# Interface mutations in a minibinder against a Streptosporangiales carrier domain-containing protein

The binder covers a surface of short helices and connecting loops on its target, a carrier domain-containing protein from Streptosporangiales. Alanines, threonines, leucines and a serine make up most of the patch, with charged residues around them.

Target sequence, possibly a single domain of the protein: MDQRTIEDLIIELVARDIRTDPESLRDRLEQTGDELPIDSLLAAEVVARLEAQCGVKLPTTAETARALRSVRDFAAIVLDLITAAARDQRVREGA

Starting minibinder, 94 residues: SEAARRVERALLDLADEMIRQFERRIDRSGGRPLSDRRVRRLLESIKRFVKLIANLYAEQAGIPEAEVERLDARVSREIDRKFDAFLARRAARQ

Computed backbone of the complex, before any changes:
């Protein structure tokens, strides 16, 4: 799974909830510098859904909170967690 | 500290706003009932999100880590009270 795939997942989740076309949302994000057009409740739901679908738990840190405003930054945090989880699983299995 | 009180007030205001957003979503669905499990899951998501934002606000205000722990405990208790009030309102409407 790569950065673009996670960005696309975030865009699909948001577009569904605000009832807009995912391609239209993607175009808007490119024009507005990746700022997600979401209220706090939707942000919380997107976080919970990404955690469930990707099998990760976002850390409750200020860094994570800052990243949630940008689709690119949000996806980057999730990718780092997926990558770390995959490394940890390989170490456990290779022991 | 005065900064911790301001941050606490901001976090509880955020929780109130998120509960109002949830109530608006329920109203838009035409009164279609959500399951108790789904309601509890959404409330849990609100609480986790407010705790995430609490760490950002505390960092921005320069609040010491020990004070942040006490702030989190107070905010958690007040959020639970808000959820109890929400659930009571929901039960009364059924």
């Amino acid at each position: 799974m790569d950065q673009r795939t996670i960005e696309d997942l975030i865009i699909e989740l948001v577009a569904r909830d605000i009832r807009t076309d995912p391609e239209s949302l993607r175009d808007r994000l490119e024009q507005t510098g990746d700022e997600l057009p979401i209220d706090s409740l939707l942000a919380a739901e997107v976080v919970a859904r990404l955690e469930a679908q990707c099998g990760v738990k976002l850390p409750t840190t200020a860094e994570t909170a800052r990243a949630l405003r940008s689709v690119r930054d949000f996806a980057a945090i999730v990718l780092d967690l997926i990558t770390a989880a995959a490394r940890d699983q390989r170490v456990r299995e290779g022991a | 500290s005065e900064a911790a009180r301001r941050v606490e007030r901001a976090l509880l205001d955020l929780a109130d706003e998120m509960i109002r957003q949830f109530e608006r979503r329920i109203d838009r669905s035409g009164g279609r009932p959500l399951s108790d499990r789904r309601v509890r899951r959404l409330l849990e998501s609100i609480k986790r999100f407010v705790k995430l934002i609490a760490n950002l606000y505390a960092e921005q205000a320069g609040i010491p880590e020990a004070e942040v722990e006490r702030l989190d405990a107070r905010v958690s208790r007040e959020i639970d009270r808000k959820f109890d009030a929400f659930l009571a309102r929901r039960a009364a409407r059924q």

All structures and outcomes here are computed, so each verdict reflects a predicted interface score and not a measured affinity.

In the starting model, binder helix 1 lays Met18, Gln21 and Arg25 along target Asp39, Ser40 and Leu41. Helix 2 places Phe49, Leu52 and Leu56 against the target's alanines, while its Arg48 and Glu59 form salt bridges with target Glu51 and Arg66. Each variant is made from and compared with the working design, the best one so far.

## Leucine 14 to valine and phenylalanine 22 to tryptophan

This pair of helix 1 mutations is inferior by the score. Trp22 rests against target Leu41, which Phe22 only grazes, and position 14 stays at the fringe of target Ser40. Binder Met18 gains contact with Leu41, but Ile46 loses it, and Phe49 leaves target Leu68. The larger ring may unsettle neighbouring packing, although its effect is not isolated.

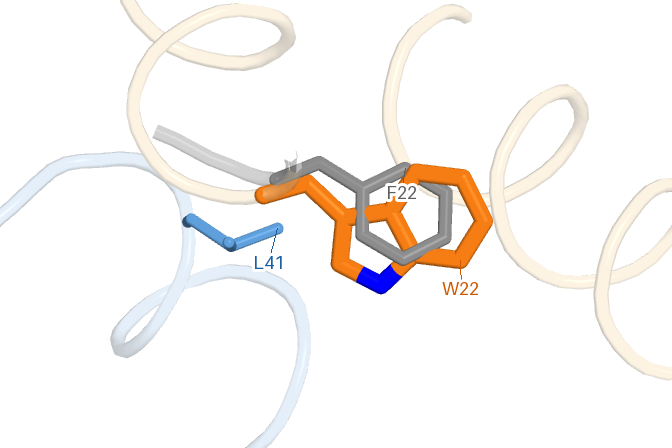
Phenylalanine 22 to tryptophan beside target Leu41, with the old side chain gray, the new one orange and target residues blue. These views use one predicted model apiece and draw its polar contacts as dashes; the text goes by what most predictions agree on, which may be fewer bonds.

## Leucine 14 to methionine and leucine 56 to isoleucine

Together these mutations give a large predicted loss. Binder Leu56 normally lies against target Ala62, Ala65 and Arg66, but the variant cannot be placed reliably on the target. Isoleucine branches nearer the backbone and may fit this surface poorly, though Met14 could also contribute.

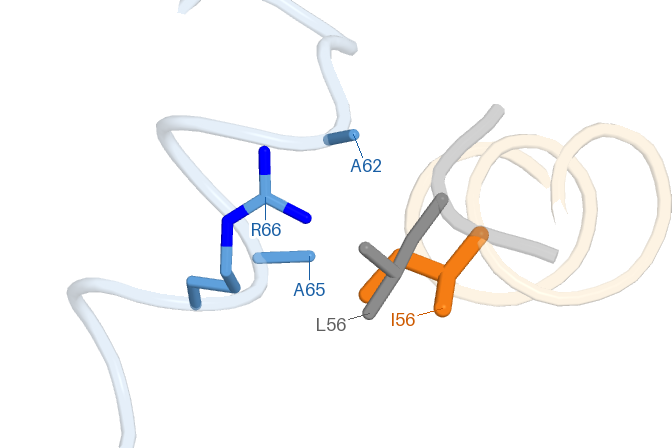
Leucine 56 to isoleucine, with target Ala62, Ala65 and Arg66.

## Methionine 18 to aspartate and leucine 56 to proline

The combination is predicted to be strongly deleterious, and no dependable complex emerges. Aspartate puts a charge where Met18 meets target Ser40, while proline removes a backbone hydrogen-bond donor from helix 2. Either could disrupt the interface.

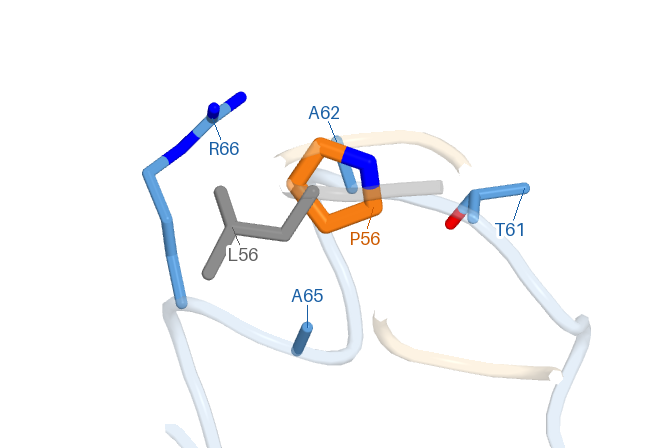
Leucine 56 to proline, superimposed on the earlier design's pose, with target Thr61, Ala62, Ala65 and Arg66.

## Phenylalanine 49 to tyrosine and lysine 51 to valine

This helix 2 variant is superior by the score and becomes the working design. Tyr49 adds a hydroxyl while keeping the ring's contacts with target Ser40, Ala43, Ala44 and Leu68. Neither lysine nor valine at position 51 touches the target consistently. The contacts do not explain the gain or assign it to either mutation.

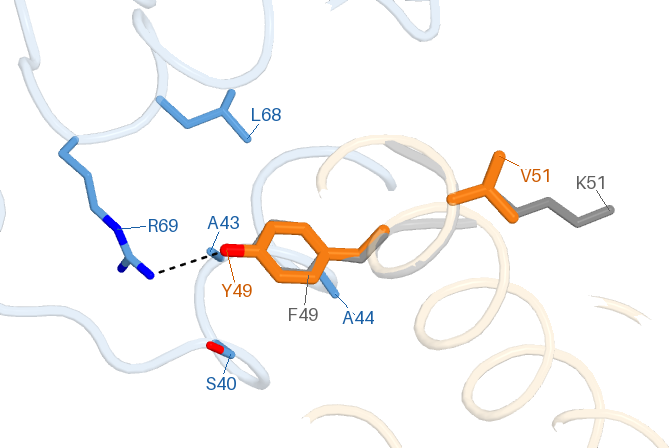
Phenylalanine 49 to tyrosine and lysine 51 to valine, with target Ser40, Ala43, Ala44, Leu68 and Arg69.

## Arginine 38 to leucine and tyrosine 49 to histidine

A predicted loss follows from these helix 2 mutations. His49 retains target Ala44 but gives up Ser40, Ala43 and Leu68, suggesting that the smaller, more polar ring covers too little of the patch. Position 38 has no persistent contact before or after.

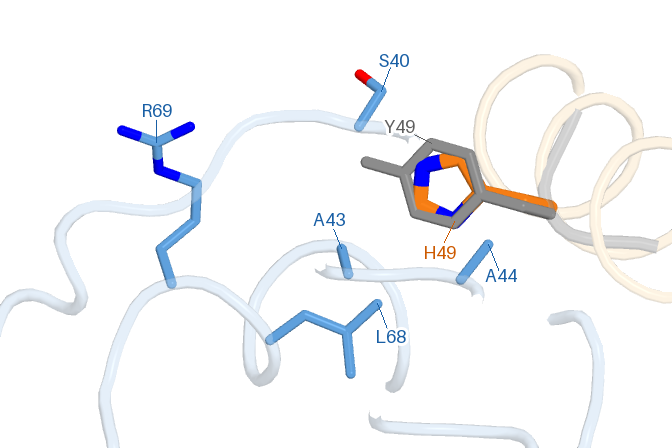
Tyrosine 49 to histidine, with target Ser40, Ala43, Ala44 and Leu68.

## Arginine 25 to leucine and isoleucine 53 to phenylalanine

The pair is predicted to be deleterious. In the working design, Arg25 forms salt bridges with target Asp17 and Glu45 and leans on Leu41. Uncharged Leu25 forfeits the bridges and only brushes Leu41. On helix 2, Phe53 makes fuller contact with target Ala65, but Tyr49 loses target Leu68. Both lost charge pairing and crowding are plausible causes.

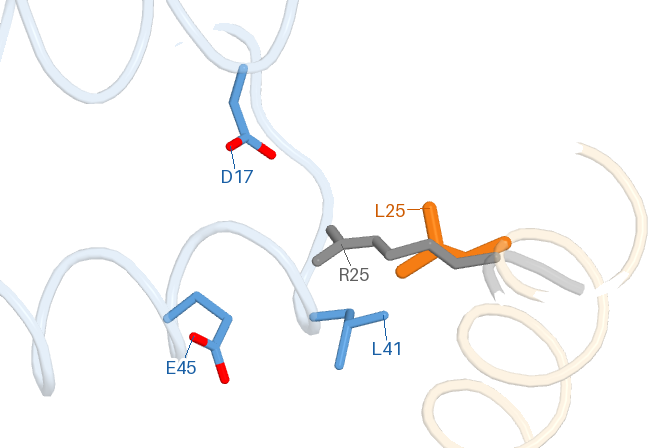
Arginine 25 to leucine, with target Asp17, Leu41 and Glu45.

## Leucine 56 to valine

Valine at position 56 is far inferior by the score. Whereas leucine spans target Ala62, Ala65 and Arg66, the variant has no well-defined placement. This single mutation shows that the position is sensitive, probably because valine reaches less far and suits a helix less well.

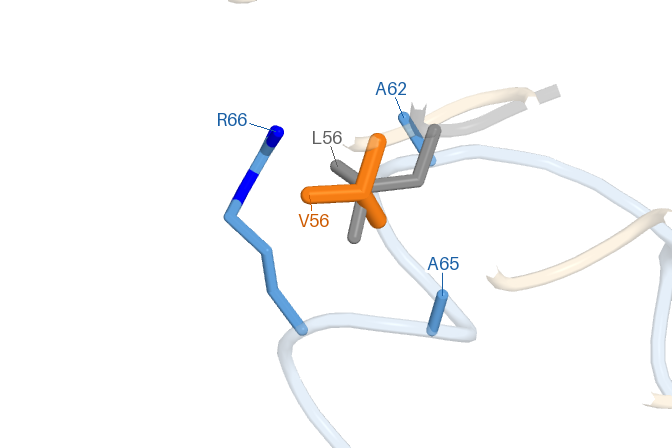
Leucine 56 to valine, with target Ala62, Ala65 and Arg66.

## Tyrosine 49 to leucine

Leucine at position 49 brings a large predicted loss, leaving the binder's placement uncertain. Tyrosine extends across target Ser40, Ala43, Ala44 and Leu68. A broad, flat ring appears to serve this patch in a way that hydrophobicity alone cannot.

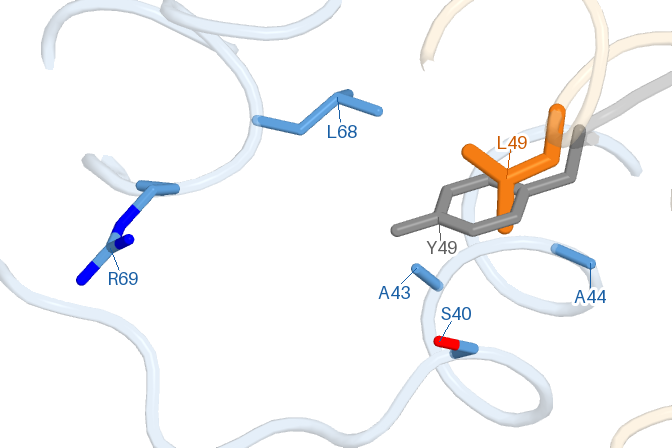
Tyrosine 49 to leucine, with target Ser40, Ala43, Ala44 and Leu68.

## Leucine 52 to glutamine

Glutamine at position 52 is predicted to be deleterious. It keeps target Thr60, Thr64 and Ala65 and loses Thr61 and Leu68, while binder Arg48 gains a hydrogen bond to the backbone of target Leu58. Burying a polar amide among threonine and alanine methyl groups is a likely cost.

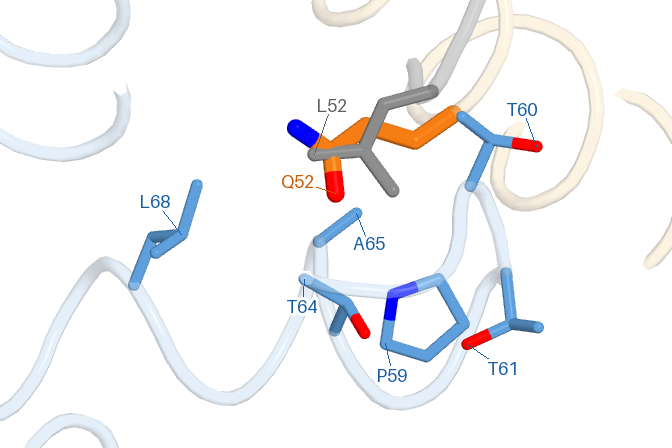
Leucine 52 to glutamine, with target Thr60, Thr61, Thr64, Ala65 and Leu68.

## Leucine 52 to isoleucine

Isoleucine at position 52 yields a predicted gain and is carried forward. It touches target Thr60, Thr64 and Ala65, as glutamine does, and binder Arg48 again bonds to the backbone of target Leu58. Binder Leu56 loses target Arg66. Because glutamine and isoleucine share partners but fare oppositely, nonpolar character and shape probably matter more here than reaching extra residues.

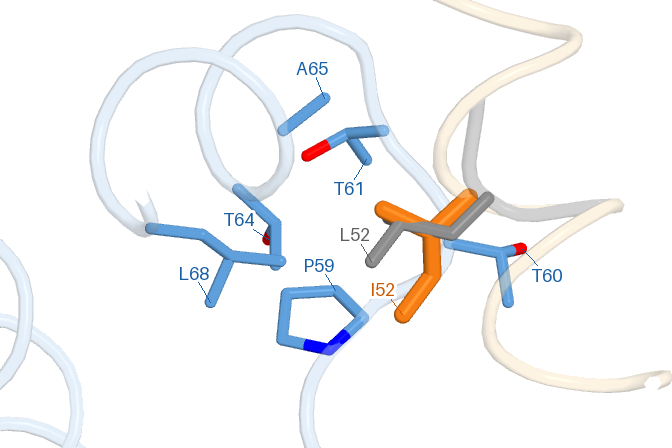
Leucine 52 to isoleucine, with target Thr60, Thr61, Thr64, Ala65 and Leu68.

## Valine 51 to leucine

Leucine at position 51 is predicted to be neutral, so valine stays. Val51 now sits against target Thr60, which Leu51 only skims. Binder Asn55 picks up packing with Thr60, perhaps compensating.

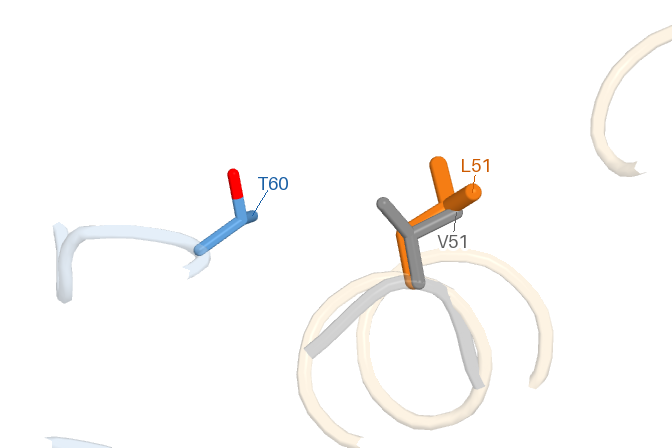
Valine 51 to leucine, with target Thr60.

## Leucine 14 to tyrosine and isoleucine 52 to histidine

This variant is far inferior by the score and gives no trustworthy bound model. A polar ring may be ill suited to the space Ile52 fills beside target Thr60, Thr64 and Ala65. Added bulk at binder position 14, near target Ser40, could also be responsible.

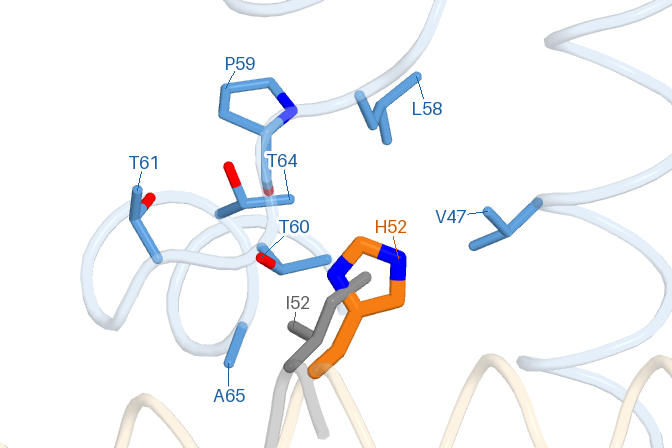
Isoleucine 52 to histidine, with target Val47, Leu58, Pro59, Thr60, Thr61, Thr64 and Ala65.

## Methionine 18 to valine and leucine 56 to tyrosine

These mutations produce a large predicted loss. Val18 adds target Leu41 to its Ser40 contact, while Tyr56 keeps target Ala62 and Ala65, reaches Arg66 and hydrogen-bonds to Arg69. The added contacts leave the loss unexplained.

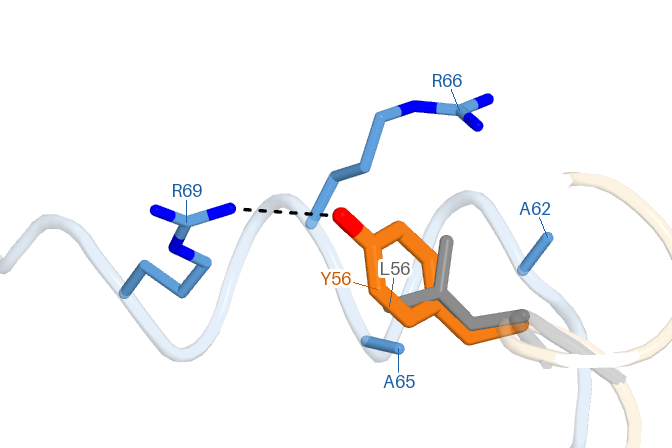
Leucine 56 to tyrosine, with target Ala62, Ala65, Arg66 and Arg69.

## Arginine 25 to lysine and arginine 48 to lysine

The pair is predicted to be beneficial, and both lysines enter the working design. Lys25 bridges target Asp17 as well as Glu45, though it leaves Leu41. Lys48 preserves the salt bridge to target Glu51 and the hydrogen bond to the Leu58 backbone, and lies along Glu51 and Thr60 instead of Lys57. Better charge pairing at position 25 or less contact with a like charge at position 48 could account for the gain.

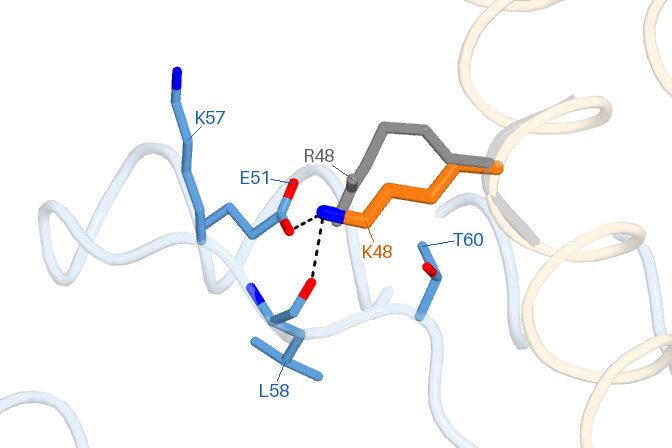
Arginine 48 to lysine, with target Glu51, Lys57, Leu58 and Thr60.

## Methionine 18 to alanine and serine 76 to leucine

This combination is inferior by the score. Ala18 keeps target Ser40, adds a backbone hydrogen bond to it and touches Leu41. However, binder Ile46 loses Leu41, and binder Arg28 approaches the like-charged target Arg19, which may offset those additions. Position 76, on helix 3, makes no lasting target contact in either form.

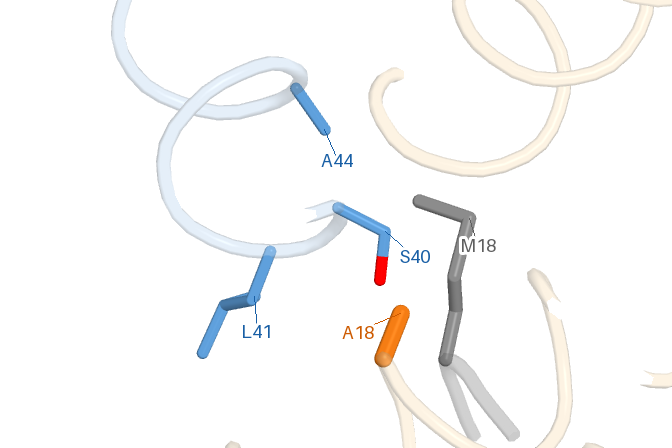
Methionine 18 to alanine, with target Ser40, Leu41 and Ala44.

## Methionine 18 to alanine

Alanine at position 18 on its own also gives a predicted loss. It still meets target Ser40, and binder Leu14 and Gln21 gain contacts with Ser40 and Leu41, respectively. These contacts offer no clear cause, but methionine's longer chain may fill space that alanine leaves empty.

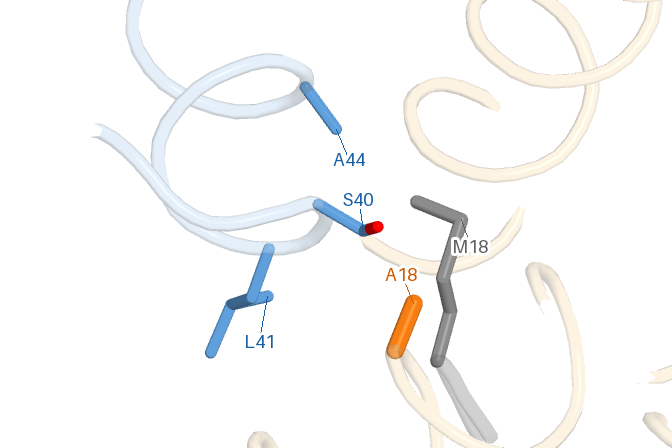
Methionine 18 to alanine as a single mutation, with target Ser40, Leu41 and Ala44.

## The combined mutations

The best design carries arginine 25 to lysine, arginine 48 to lysine, phenylalanine 49 to tyrosine, lysine 51 to valine and leucine 52 to isoleucine. It is far superior to the start by the score, and its interface is predicted with confidence.

Final sequence: SEAARRVERALLDLADEMIRQFERKIDRSGGRPLSDRRVRRLLESIKKYVVIIANLYAEQAGIPEAEVERLDARVSREIDRKFDAFLARRAARQ

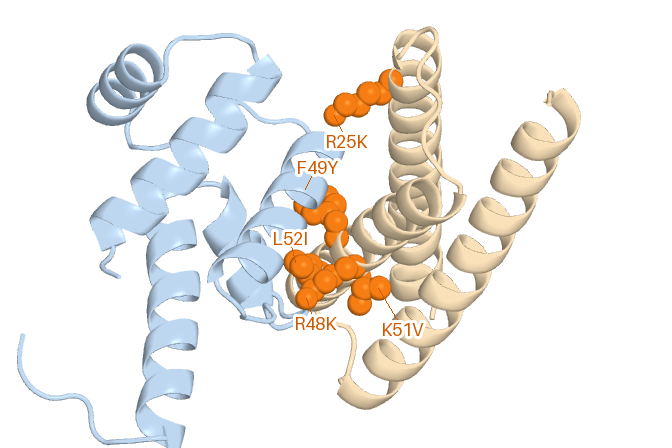
The final complex, with the target pale blue, the binder pale orange and side chains that differ from the start as orange spheres.

Against this target, the predictions favor a helix with a closely fitted, largely nonpolar face. On the binder, that means a broad aromatic ring at 49 over target Ser40, Ala43, Ala44 and Leu68, isoleucine at 52 against Thr60, Thr64 and Ala65, and leucine at 56 on Ala62 and Ala65. Binder Met18, Phe22 and Ile46 extend the packing around target Ser40 and Leu41, while binder position 51 accepts valine or leucine.

Around this core, the favored design matches the target's polar groups. Binder Lys25 pairs with Asp17 and Glu45, Lys48 with Glu51 and the Leu58 backbone, Asn55 with the Thr60 backbone, and Glu59 with Arg66.

Single mutations argue against alanine at binder position 18, leucine at 49, glutamine at 52 and valine at 56. Paired mutations suggest, less firmly, avoiding histidine at 49 or 52, other replacements for Leu56, and removal of the positive charge at 25.